# Designing a minibinder against YloU

The target is the putative alkaline shock family protein YloU from Nonomuraea.

Target sequence: MTLPAHGVLIPAQRIPAEQRGRTRIEDRVVSSIALQAANEVEQVREVLHRRSPAARVDGDLTTIRVDVALDYPAPVRTIASEIRNHVARRVLELTGLEVAQVDVRVTSLEVRS

Starting binder sequence: SEGVISEEELEELLDSAPPEVRKVFEYGIKNMPSLNESTAATLFKMLAEAGVSVDDLDYYQEKIEKLVRRAQQ

Here is the predicted structure of the unmutated complex.
Amino acid sequence: MTLPAHGVLIPAQRIPAEQRGRTRIEDRVVSSIALQAANEVEQVREVLHRRSPAARVDGDLTTIRVDVALDYPAPVRTIASEIRNHVARRVLELTGLEVAQVDVRVTSLEVRS
Amino acid sequence: SEGVISEEELEELLDSAPPEVRKVFEYGIKNMPSLNESTAATLFKMLAEAGVSVDDLDYYQEKIEKLVRRAQQ
């Protein structure tokens, strides 16, 4: 602190604005929006949530990671592009956050019918 | 793209592919008599599990489909 609490406390924990932009609630909210948006894309058979939160909010930037299973055969590149665009749009619409990257991975293609 | 995979196209694919992709296509070629849509989806899944990117998966899906068409003719 110039003073007592100021000089001894963990500096990163005293950034209220950054705290608001990085709250666990916002990451979870953005993740929920992203996963739901991905599931809205036609031909997406399943949206997988395996190991980490789908979204990470860092200041004004948001990065998103989505794993999906698609129907076989599929125009994989086209569907991935549709997922990226739709997810980014829905996140911007509902949260105001700009999305820096949506990383789409296709984990499987499923043969049906 | 249409048609079946040619010998030249197949050779170039195998030469240029990373080892993990090459193994998948070699497996498919070894099992040529039984290639169909179900086994094609299996080959694709093997590529996805090996960590092949979406852009490359789309390219390899096209090659797998051409390989299947060759097996069926």

All structures and binding outcomes here are computed predictions, not experimental measurements.

## Trial 1: A40K and D58Y

Do the binder changes A40K and D58Y improve the modelled fit to the target?

Result: No, predicted binding worsens, and the starting design remains the baseline. Binder A40 grazes target Y72, while binder D58 lies against target V76 and R77 and hydrogen-bonds to the V76 backbone. The variant cannot be placed reliably. Tyrosine may be too bulky to keep that bond, but lysine could also be responsible.

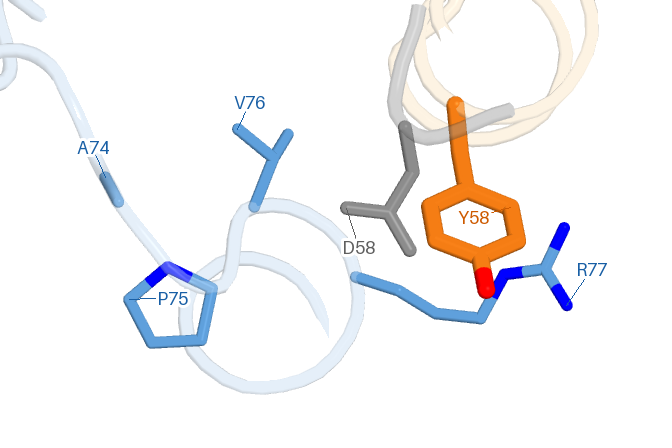
D58Y, with the old side chain gray, the new one orange and target A74, P75, V76 and R77 blue. These views use one predicted model apiece and draw its polar contacts as dashes; the text counts only contacts that most of the models share.

## Trial 2: K45N and V54E

How do K45N and V54E affect the computed favourability of binding?

Result: It goes up greatly. Binder N45 keeps lysine's contact with target S108 and adds a hydrogen bond to the target's L109 backbone. Binder E54 still touches target V76, but trades contact with A80 for a salt bridge to R84. An amide suits exposed backbone and a carboxylate suits arginine, so either change could explain the gain. Both enter the baseline.

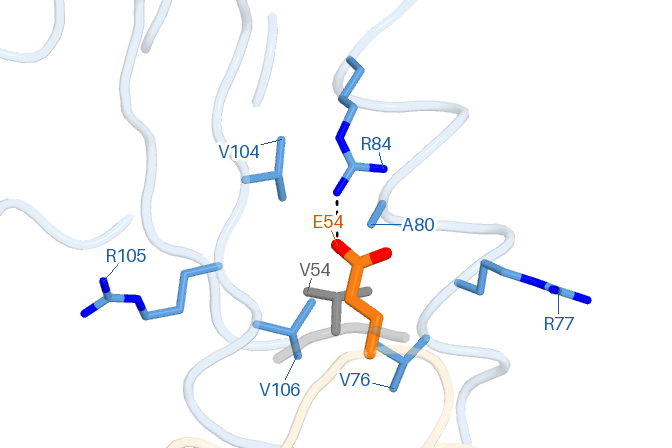
V54E beside target V76, R77, A80 and R84.

## Trial 3: S38A and Q61V

Would S38A and Q61V be expected to make binding worse or better?

Result: Far worse. Binder S38 only brushes target V111, whereas binder Q61 hydrogen-bonds to the backbone of target A74. Valine's side chain cannot make that bond, a plausible cause, though the variant has no dependable bound structure to check.

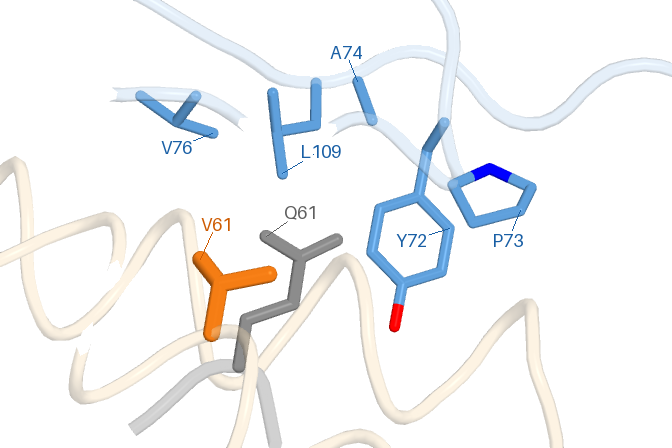
Q61V near target Y72, P73 and A74.

## Trial 4: E37N and F44L

Is the variant with E37N and F44L predicted to bind worse than the baseline?

Result: Yes, much worse. Binder position 37 touches target Y72 either way. Binder F44 rests against target V76, V106, S108 and L109, while the smaller leucine meets only Y72. Losing that largely hydrophobic packing probably outweighs the contacts gained elsewhere.

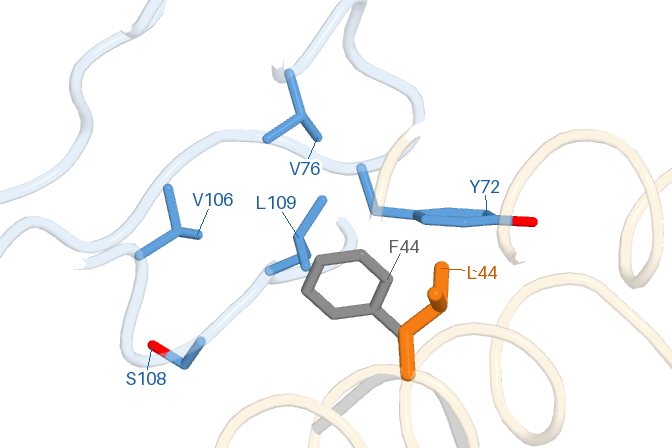
F44L among target Y72, V76, V106, S108 and L109.

## Trial 5: L57E and E65L

Might L57E and E65L make this a weaker binder in the model?

Result: Yes, a far weaker one. In the baseline, binder L57 skims target V106, and binder E65 skims target Y72 and P73. Such light contacts do not explain so large a loss, and the variant's placement is uncertain.

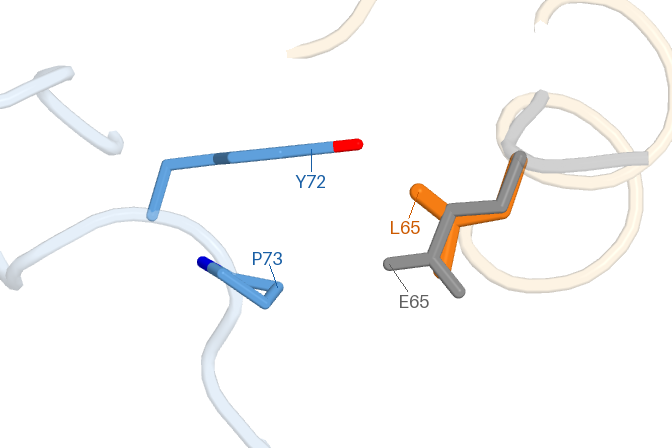
E65L near target Y72 and P73, with the variant laid onto the baseline's pose.

## Trial 6: A41Y and F44M

Is the variant with A41Y and F44M predicted to be the better binder?

Result: No, predicted worse. Binder A41 lightly touches target Y72, L109 and V111; tyrosine presses against Y72, E110 and V111 and hydrogen-bonds to the L109 backbone. Binder M44 meets target Y72 and L109 but gives up V76, V106 and S108. Binder E37 and A40 also lose target Y72, suggesting that the new contacts displace existing ones.

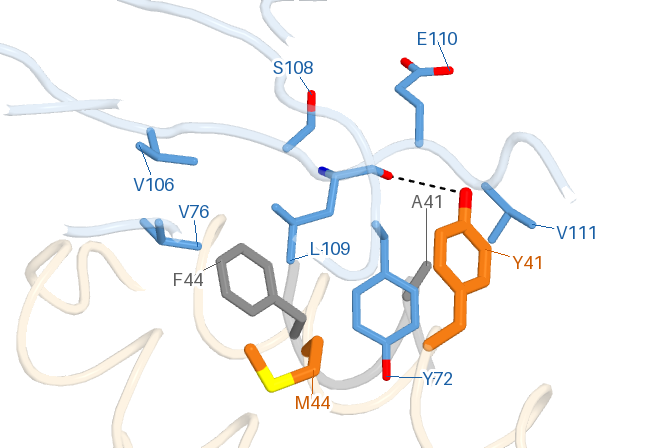
F44M and A41Y with target Y72, L109, E110 and V111.

## Trial 7: A48S

Does A48S improve predicted complementarity at the interface?

Result: No, modelled binding worsens sharply, and no convincing complex emerges. Binder A48 sits against target T107. Serine adds a hydroxyl, which may be costly to shield from water without a hydrogen-bond partner.

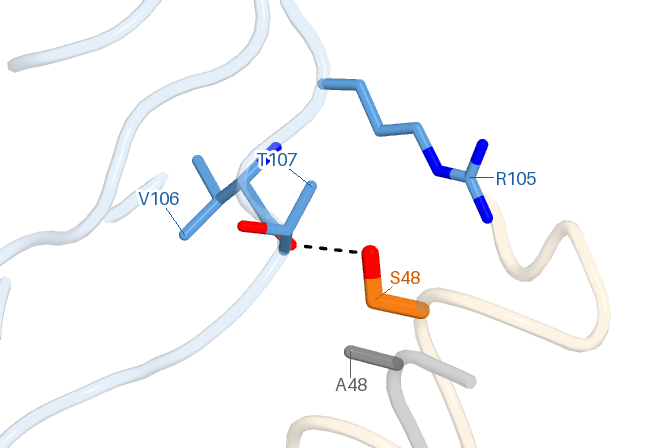
A48S beside target R105, V106 and T107.

## Trial 8: F44R and E54D

How is the predicted favourability of binding affected by F44R and E54D?

Result: It goes down steeply, leaving the binding arrangement unresolved. Arginine brings charge to where binder F44 meets the hydrophobic target residues V76, V106 and L109. Aspartate keeps the charge of binder E54 but may fall short of target R84. Either could do the damage.

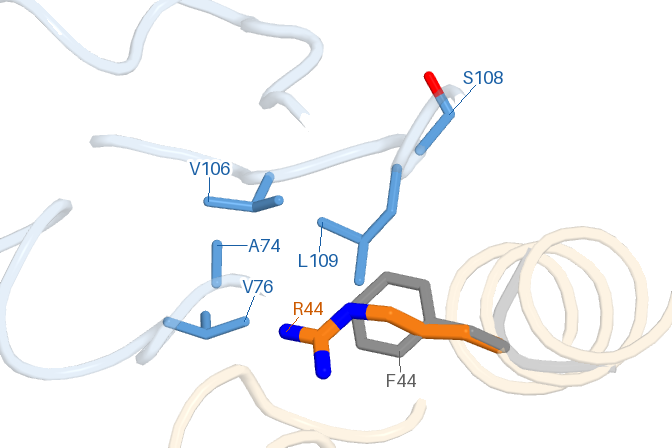
F44R near target V76, V106 and L109, with the variant overlaid on the baseline's pose.

## Trial 9: D58R

Hypothetically, would D58R make this design worse or better at binding?

Result: Far worse, by prediction. Binder D58 nestles against target P75 and V76 and hydrogen-bonds to the backbone of V76 and R77. A carboxylate can accept bonds from backbone NH groups, whereas arginine's side chain cannot and may repel target R77. The variant finds no reliable placement.

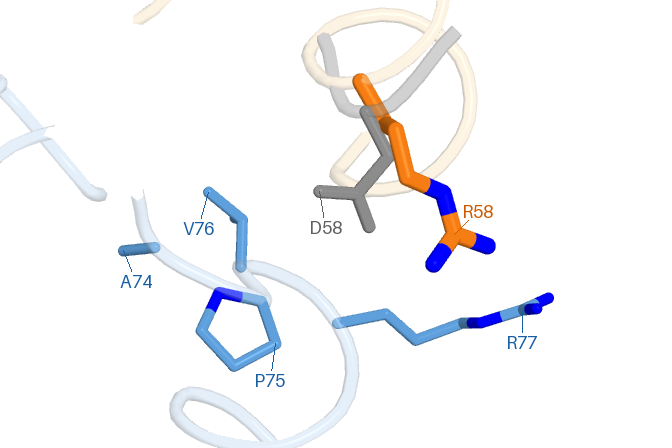
D58R beside target P75, V76 and R77.

## Trial 10: S38E and A48I

Is the variant with S38E and A48I worse than the baseline in computed binding?

Result: No, it is better. Binder position 38 still only grazes target V111, while binder I48 extends alanine's contact with target T107 to S108. Elsewhere, binder F44 and Q61 gain contact with target Y72, and binder E65 hydrogen-bonds to it, although some other packing is lost. The larger nonpolar side chain is the likelier contributor, but it is not tested alone. Both changes join the baseline.

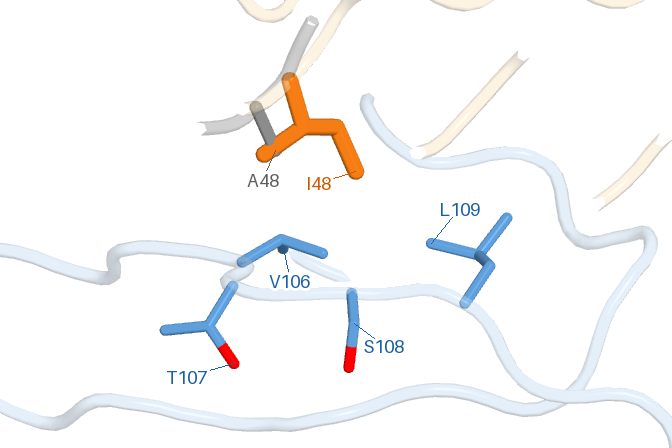
A48I alongside target V106, T107, S108 and L109.

## Trial 11: E54V

Might restoring valine with E54V weaken predicted binding?

Result: Yes, greatly, and the complex becomes uncertain. Binder E54 lies against target R77 and forms a salt bridge with R84, which valine cannot do. This single change suggests that glutamate contributes to the gain in trial 2.

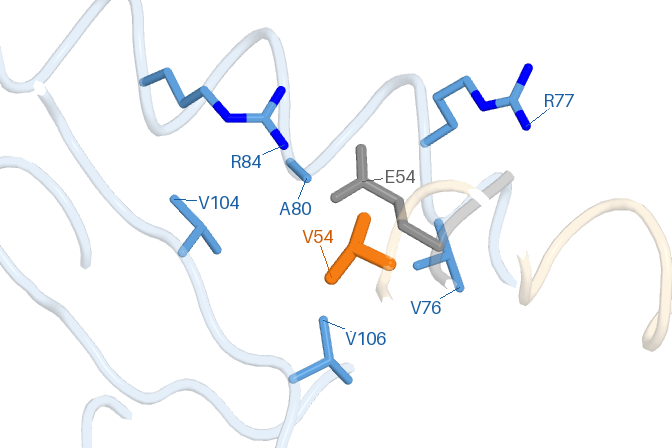
E54V near target V76, R77, A80 and R84.

## Trial 12: A41Q and Q61L

Are A41Q and Q61L predicted to give the better binder?

Result: No, a far worse one, with no trustworthy bound structure. Binder A41 touches target Y72, and binder Q61 touches target Y72 and P73 while bonding to the A74 backbone. Glutamine may crowd the alanine site, and leucine lacks the amide for that bond.

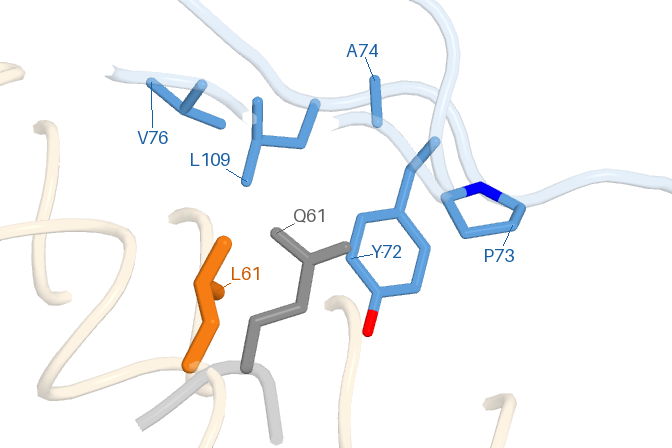
Q61L beside target Y72, P73 and A74.

## Trial 13: E54Q and Q61L

Do E54Q and Q61L improve complementarity in the modelled complex?

Result: No, predicted binding is much worse, and the binder shifts. Its neutral Q54 exchanges target R77 and the R84 salt bridge for contact with R105 and a bond to the V106 backbone. Binder L61 meets target V76, without glutamine's bond to A74. The new contacts apparently cannot replace the old polar anchors.

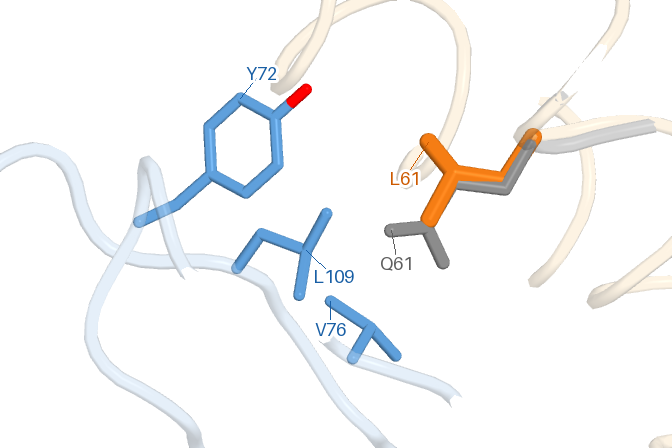
Q61L near target Y72, V76 and L109, with the old binder laid onto the new pose.

## Trial 14: N45K and I48N

What do N45K and I48N do to the computed favourability of binding?

Result: It drops a long way, and no clear binding mode remains. Restoring lysine probably sacrifices the bond from binder N45 to the target's L109 backbone. Asparagine puts a polar group where binder I48 covers target T107 and S108. Their effects cannot be separated here.

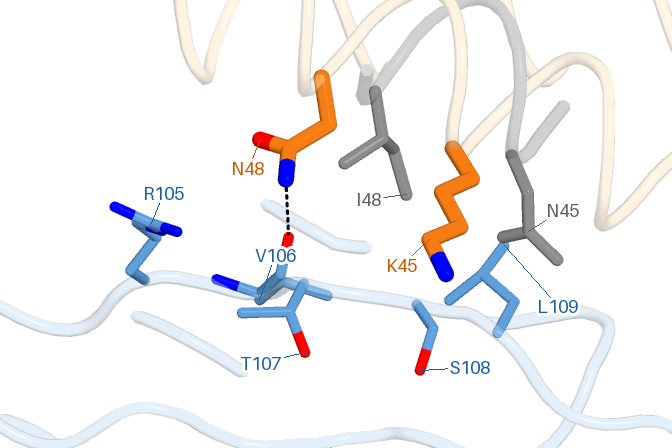
I48N and N45K alongside target T107, S108 and L109.

## Trial 15: E54F and E65V

Would E54F and E65V make predicted binding worse or better?

Result: Worse. Binder F54 spreads over target V76, R77, A80 and V106 but has no salt bridge to R84. Binder V65 touches target P73, replacing glutamate's hydrogen bond to Y72. Added hydrophobic contact seems not to repay the lost polar interactions.

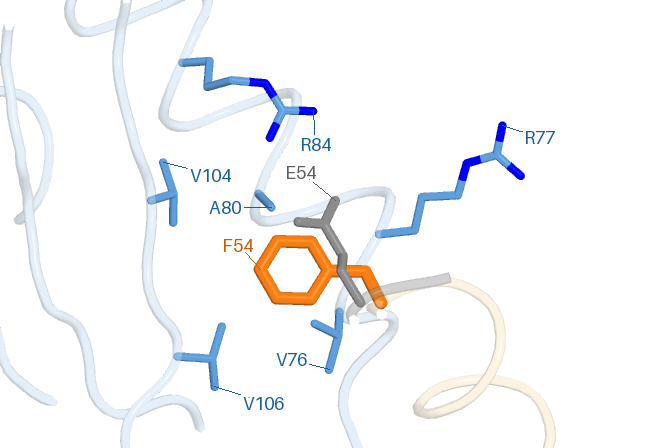
E54F among target V76, R77, A80, R84 and V106.

## Trial 16: E37L and E54D

Is the variant with E37L and E54D expected to bind worse than the baseline?

Result: Yes, far worse, and its position on the target is unclear. Binder E37 contacts target Y72 and V111, and binder E54 pairs with target R84. Aspartate may again be too short, although, as in trial 8, a second change clouds the reading.

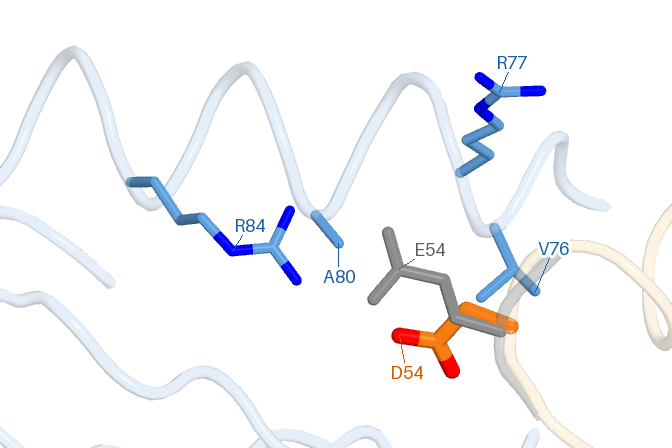
E54D near target R77 and R84, with the variant superimposed on the baseline's pose.

## Trial 17: I48R

Could I48R make this a weaker binder in the prediction?

Result: Yes, far weaker, with no credible complex. Binder I48 fits against target T107 and S108. Long, charged arginine probably suits this close packing poorly, echoing the loss with serine.

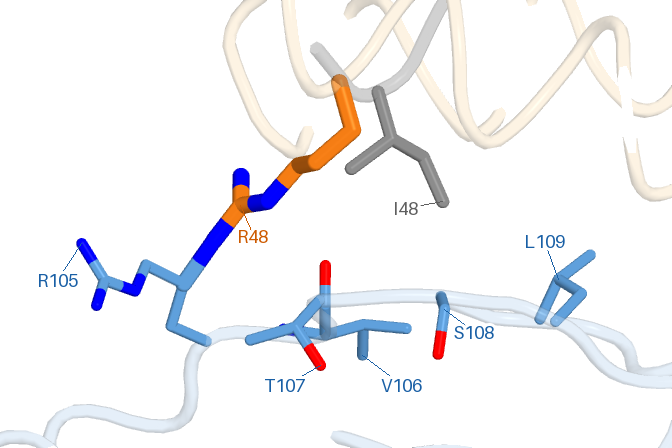
I48R beside target R105, T107 and S108.

## Trial 18: F44M

Is the F44M variant predicted to be the better binder here?

Result: Yes, predicted better, and the change is kept. Binder M44 retains phenylalanine's contacts with target Y72 and L109 but releases V76. Binder E54 picks up target V76, while binder E65 loses its bond to target Y72. The contacts do not clearly explain the gain, though flexible methionine may settle more easily. The loss in trial 6 may therefore reflect A41Y or the different baseline.

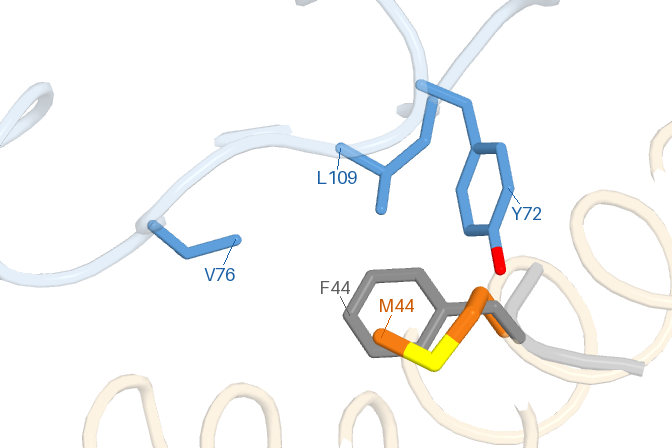
F44M with target Y72, V76 and L109.

## The best design and what the target favours

The best design carries S38E, F44M, K45N, A48I and V54E. It is predicted to bind far better than the start, with a confidently modelled interface.

Final binder sequence: SEGVISEEELEELLDSAPPEVRKVFEYGIKNMPSLNEETAATLMNMLIEAGVSEDDLDYYQEKIEKLVRRAQQ

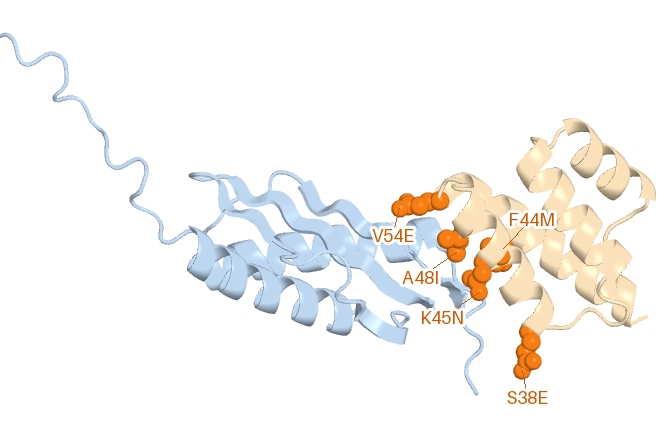
The final complex, with the target pale blue, the binder pale orange and side chains that differ from the start as orange spheres.

On binder helix 3, the predictions favour nonpolar packing beside a backbone hydrogen bond. Methionine at 44 meets target Y72 and L109, asparagine at 45 bonds to the target's L109 backbone, and isoleucine at 48 covers the target strand from V106 to S108. Binder E37, A40 and A41 gather around target Y72.

On binder helix 4, they favour well-placed polar groups. Glutamate at 54 pairs with target R84, and aspartate at 55, never varied, pairs with target R77. Aspartate at 58 bonds to the backbone of target V76 and R77, and glutamine at 61 to that of target A74.

Single changes argue against serine or arginine at binder position 48, valine at 54 and arginine at 58. Paired changes caution, less directly, against other replacements for E54, larger residues at 40 or 41, leucine or arginine at 44, and nonpolar residues at 61. Overall, the predictions favour preserving the salt bridges and backbone hydrogen bonds over simply adding contact.